Designing a minibinder against a Vallitalea PqqD family chaperone

The target is a PqqD family peptide modification chaperone from Vallitalea, possibly just one domain of it: MDKNLVPEVKTINWKGEGDYAVVNNNFEKLLLNKSVKLVLELINGINTIDDINNILINEYKDTDEPHYIEEIVEESIQLLIDNNIINMKEDEIDGWLQYE

The starting design is a 70-residue minibinder: SRPPTPEEREAEELLREIRRAMQNITVNIEEGEEGEEELREAIRANEERIRRLRERYREVYERLRELRQQ

Predicted complex (target, then binder):
């Protein structure tokens, strides 16, 4: 996964429920666990995947949580893509160059 | 650092499987007057499942740590 990509939330509404995030998707609600929620909270259309990695690595560097922050972020991003919650923001400049 | 042994690779893969299980929880809730209670029950069931998975994760993590110290 290219860590320079910028994820963004699609038009799907989500909200926090304690340690969880709840996403409404037509006739069902998707319950996302704490680690996925932490990643989703950092998806704002500005942060790259590398930015999200660095923020969480710094936040949890002194904990007894797993040493696999980057792997957890990648797994969480993929889960969010697979469930149509986020997509990757296209580079607007590259799009303009295509029309030249 | 040395390449992981087969036993270390197995433990690492099991940790990944446990993490994925803790991340992928889907609840199908019909819209209507019963939806809030179904969500509360799903949260309770999820908390119990996560507790069990977290305990298993800790056990596998400790085994991996011991293997790496050999």

Its first helix leads through a short strand and a loop into a second helix, and the model cannot place it on the target with any confidence. All structures and binding changes here are computed, not measured. Each mutant is made from, and compared with, the best design so far, and mutations are always in the binder.

1. V27→T + A42→F is predicted to impair binding. It makes a strand residue more polar and adds a ring to the second helix. Neither version has a reliable placement, so contacts cannot explain the loss or assign it to either mutation.

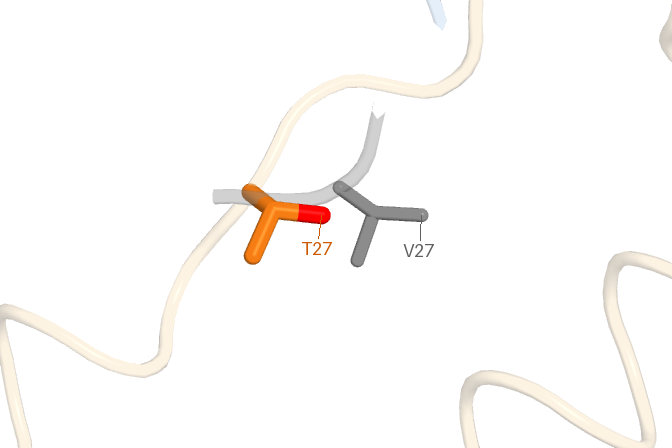
V27→T, with the old binder overlaid on the new pose and no target residue close enough to draw; close-ups show old side chains in gray, new ones in orange and target residues in blue. Only one of the repeated predictions is pictured each time, with dashes for its possible hydrogen bonds; the text counts only contacts that most of the models share.

2. R19→K is computed to be unfavorable. The first helix keeps its positive charge but loses arginine's broader hydrogen-bonding group. The binder is still unsettled, so the cause is unclear.

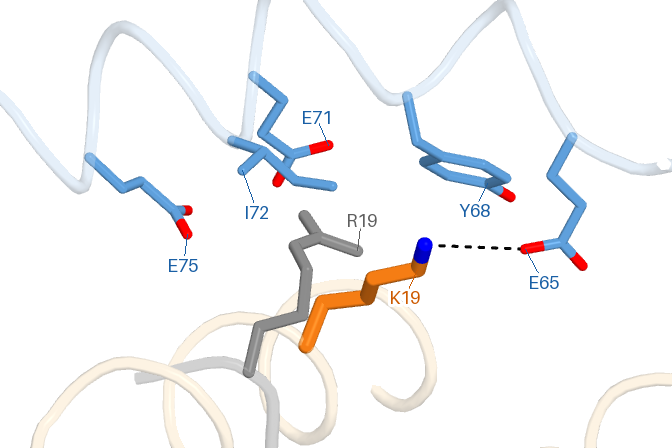
R19→K with target E65, Y68, E71, I72 and E75.

3. I29→N makes the modelled interaction much stronger, and a definite pose appears. The new loop asparagine hydrogen-bonds to the backbone of target N25 and N26, and to K29. It also pairs backbone to backbone with target F27 and rests against F27, E28 and K29. An amide can satisfy exposed backbone groups as isoleucine cannot, which probably anchors the loop. This mutation is carried forward.

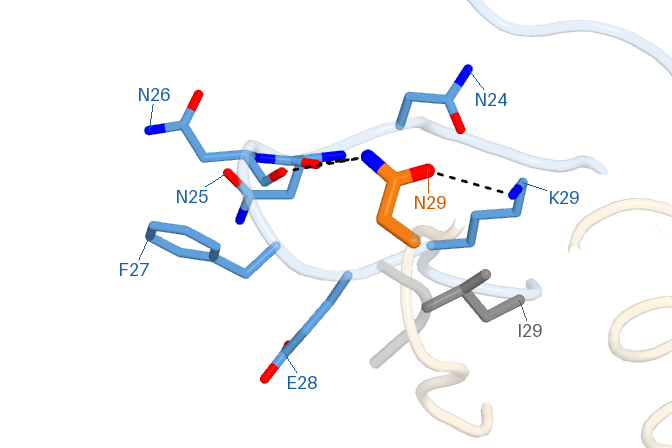
I29→N with target N24 through K29.

4. N24→R is predicted to impair binding severely. Binder N24, on the strand, lies against target L30, L32 and L79, and with arginine the pose becomes uncertain. In this arrangement, a long charged side chain probably fits poorly among those leucines.

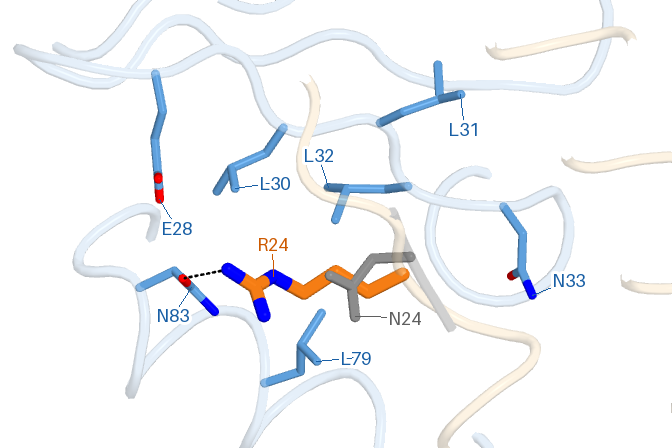
N24→R with target E28, L30, L31, L32, N33, L79 and N83.

5. I25→M is far less likely to bind, by the model. Binder I25 pairs its backbone with target L31 and packs against it, while the mutant has no dependable placement. Methionine is also hydrophobic, so what is missing may be isoleucine's branched, strand-favoring shape.

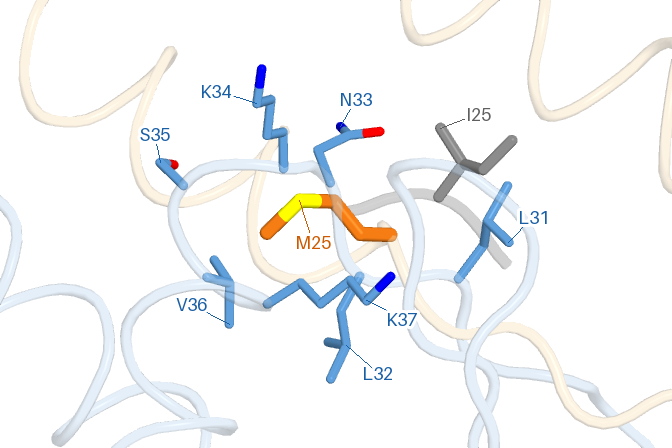
I25→M, overlaid on the earlier pose, with target L31 through K37.

6. With L15→R, the modelled interface deteriorates sharply. Binder L15, in the first helix, sits against target Y68, and arginine leaves the docking unresolved. A compact nonpolar side chain seems to suit that ring better.

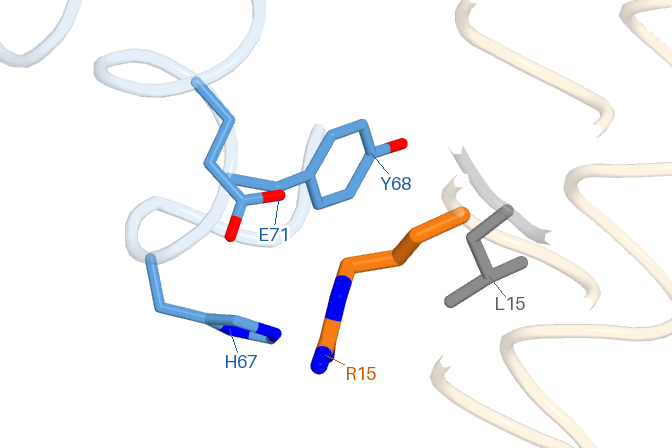
L15→R with target H67, Y68 and E71.

7. M22→G is computed to be highly unfavorable, although the binder stays docked. Position 22, at the start of the strand, bonds to target N33 through its backbone both before and after. Binder R19 and A21 gain bonds to N33, and E47 to target Y20. However, binder Q23 loses its bond to target E75, N24 its packing on L32, and N46 its bond to N33. Glycine's flexibility may loosen the strand.

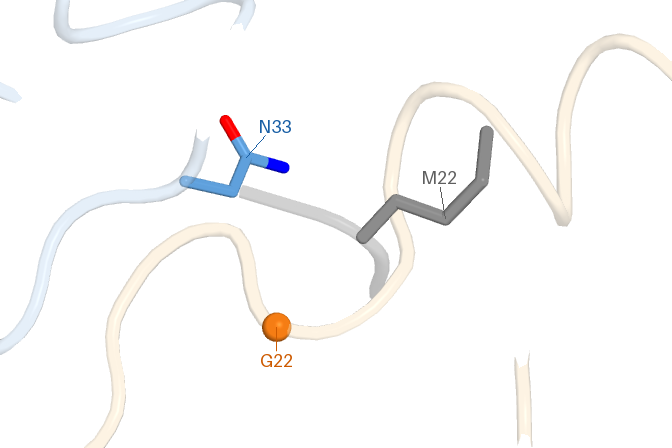
M22→G with target N33.

8. Q23→T makes the modelled interaction much weaker. Binder Q23 pairs with the backbone of target N33, touches V36 and L79, and hydrogen-bonds to the backbone of E75. With threonine, no clear pose remains. It may be too short to make the same contacts in this arrangement.

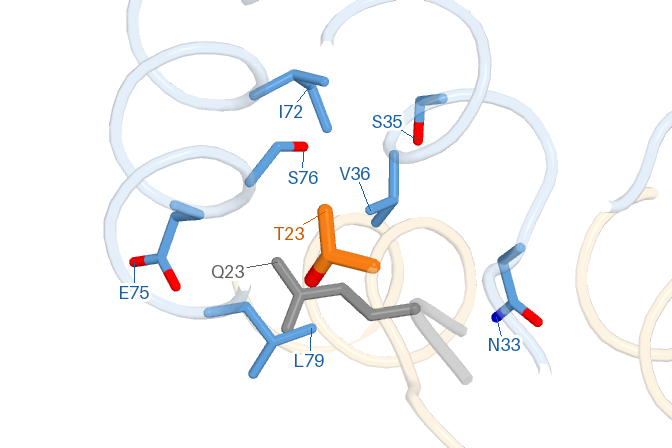
Q23→T with target N33, S35, V36, I72, E75, S76 and L79.

9. I25→R is predicted to impair binding greatly. The isoleucine's pairing and packing with target L31 again give way to an uncertain placement. Since methionine also fares badly, charge is unlikely to be the whole story: both replacements are long and lack isoleucine's branch near the backbone.

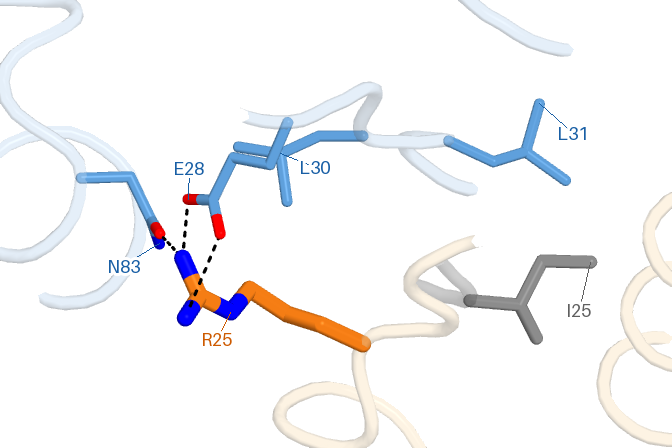
I25→R with target E28, L30, L31 and N83.

10. N29→D + Y61→F is less likely to bind, by the model. Aspartate only grazes target F27 and E28, losing the asparagine's hydrogen bonds, plausibly because it has no side-chain donor. In the second helix, F61 keeps the tyrosine's contact with target E65 but not Y68. Binder E47 gains packing on target Y20, while N24 leaves L30. The two mutations cannot be judged separately.

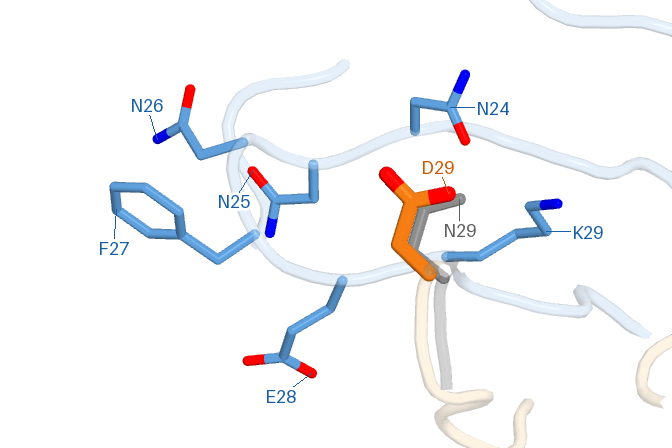
N29→D with target N24 through K29.

11. With N29→Q + L39→N, the modelled interface deteriorates badly, and the binder has no settled position. Glutamine holds the loop's amide farther out, while asparagine replaces a second-helix leucine that packs on target K29 and L31. Either mutation could be responsible.

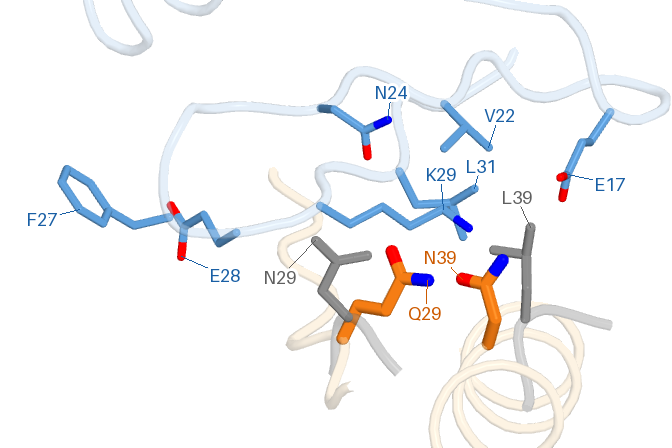
N29→Q + L39→N with target E17, V22, N24, F27, E28, K29 and L31.

12. Q23→T + N24→R is predicted to improve binding, even though each mutation alone is strongly unfavorable. The pose shifts. Binder R24 leaves the leucines that N24 touched, takes over the backbone pairing with target N33 from position 23, and packs on N33. T23 now rests on target E75 and S76. Binder I25 gives up target L31 and sits among L30, L32, V36, L79, L80 and N83.

The strand appears to have slipped by one residue, which puts a hydrophobic side chain in the hydrophobic pocket and keeps arginine out. Binder M22 also changes backbone partners, while E12 gains a hydrogen bond to target Y68, L15 reaches P66, and A21 bonds to N33. Both mutations are kept.

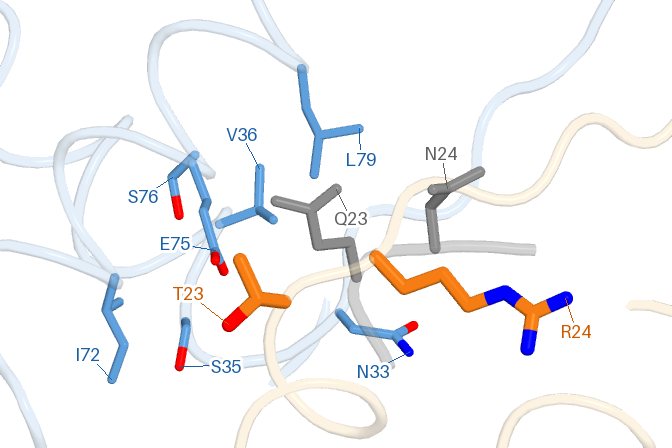
Q23→T + N24→R with target N33, S35, V36, I72, E75, S76 and L79.

13. M22→G, in this new background, is again computed to be very unfavorable. Binder M22 now pairs with the backbone of target K34 and S35 and packs on K34. With glycine the placement becomes unreliable, consistent with this end of the strand needing a less flexible residue.

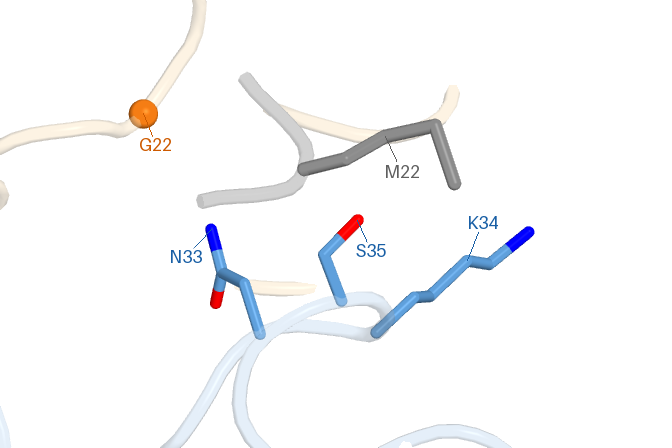
M22→G, overlaid on the earlier pose, with target N33, K34 and S35.

14. I25→M weakens the modelled interaction greatly here too. Isoleucine now fills the pocket around target L30, L32, V36 and L79, and the methionine mutant finds no firm pose. Shape and strand preference appear to matter in both arrangements.

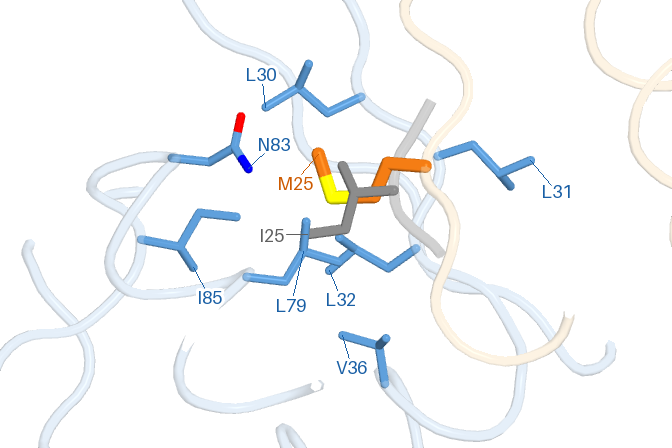
I25→M with target L30, L31, L32, V36, L79, N83 and I85.

15. L15→R is once more far less likely to bind, by the model. The leucine now touches target E65, P66 and Y68, and arginine leaves the docking in doubt. The nearby glutamate apparently does not make up for losing nonpolar packing.

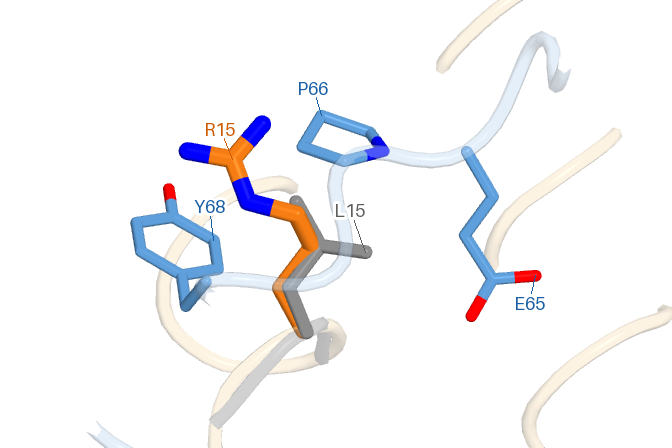
L15→R, overlaid on the earlier pose, with target E65, P66 and Y68.

16. E30→N is predicted to impair binding severely, and the pose becomes uncertain. Binder E30 is a loop residue with no lasting contact with the target, so the contacts do not explain this result.

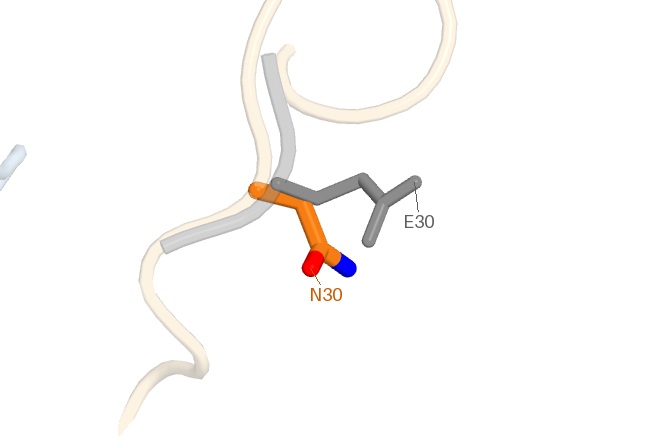
E30→N, overlaid on the earlier pose, with no target residue close enough to draw.

17. With N28→F, the modelled interface improves. This strand position keeps its backbone pairing with target K29, and the new ring adds packing on L31. Covering that leucine probably accounts for the gain. Binder R19 also picks up target Y68, although salt bridges from R19 to target E75 and from R54 to target E65 disappear. The mutation is carried forward.

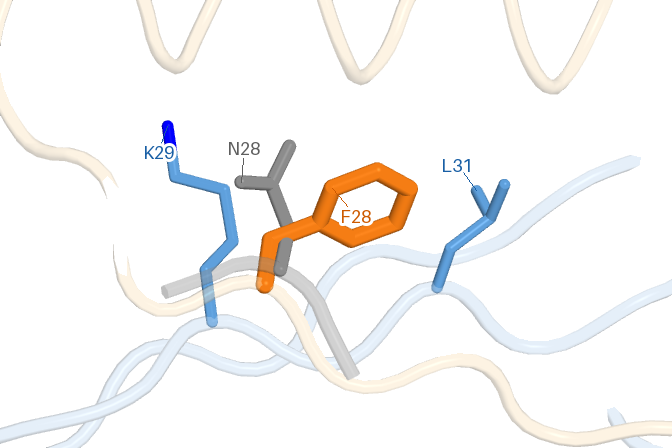
N28→F with target K29 and L31.

18. E30→N, now alongside F28, leaves predicted binding about the same. Neither loop side chain holds a steady contact with the target. The extra packing from F28 may make the pose more tolerant, but that is an inference. E30 stays.

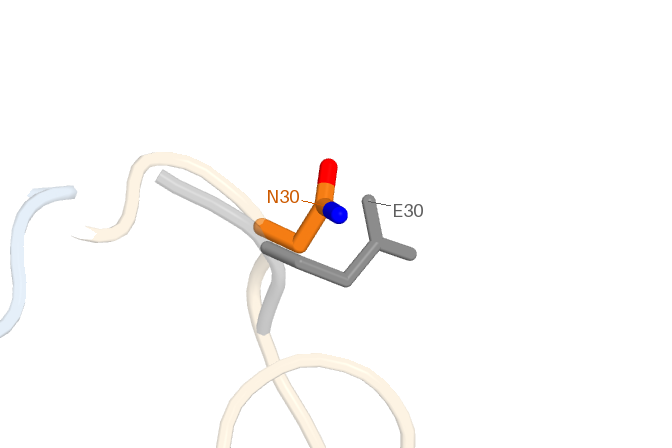
E30→N, with no target residue close enough to draw.

19. A42→E is computed to be roughly neutral. Alanine, in the second helix, only brushes target L31, while glutamate packs against it. Any benefit may be offset by putting a charge near a leucine. A42 stays.

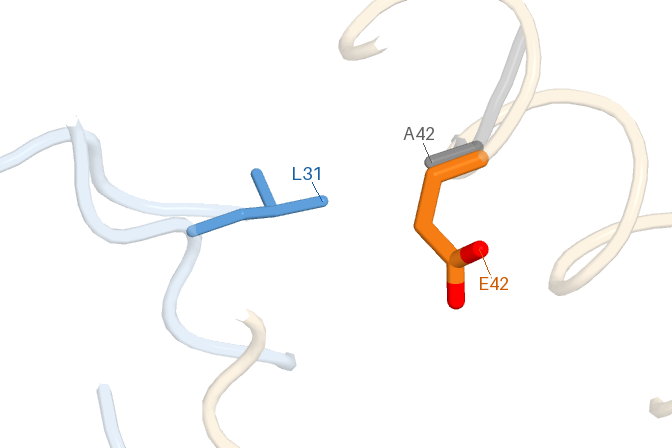
A42→E with target L31.

The best design overall carries Q23→T + N24→R + N28→F + I29→N. It has a confidently modelled interface and is predicted to bind far better than the start: SRPPTPEEREAEELLREIRRAMTRITVFNEEGEEGEEELREAIRANEERIRRLRERYREVYERLRELRQQ

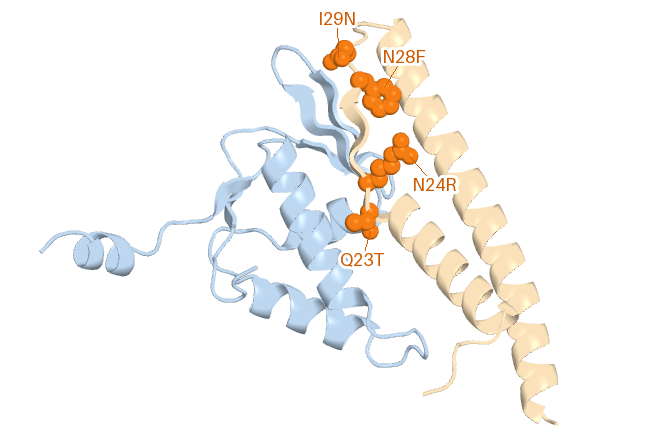
The final complex, with the target in pale blue, the binder in pale orange and the side chains that differ from the start as orange spheres.

The predictions favor a binder strand that pairs along the target's exposed backbone: binder M22 with target K34 and S35, R24 with N33, T26 with L31, and F28 with K29. Position 25 does best as a branched isoleucine in the pocket of target L30, L32, V36, L79, L80 and N83. T23 and R24 are favored only as a pair. An aromatic ring at 28 covers target L31, and asparagine at 29 first establishes a pose, although it is not among the final design's main contacts.

The helices support the strand on either side. In the first, binder R19 packs on target Y68 and I72 and forms a salt bridge with E71. In the second, nonpolar L39 and I43 flank target L31, E36 forms a salt bridge with K29, and polar N46 and E47 hydrogen-bond to Y20.

In the backgrounds tried, the predictions argue against glycine at binder position 22, methionine or arginine at 25, and arginine at 15 or facing the leucine pocket. They also favor retesting mutations after the design changes, since the same substitution can fare very differently with new neighbors.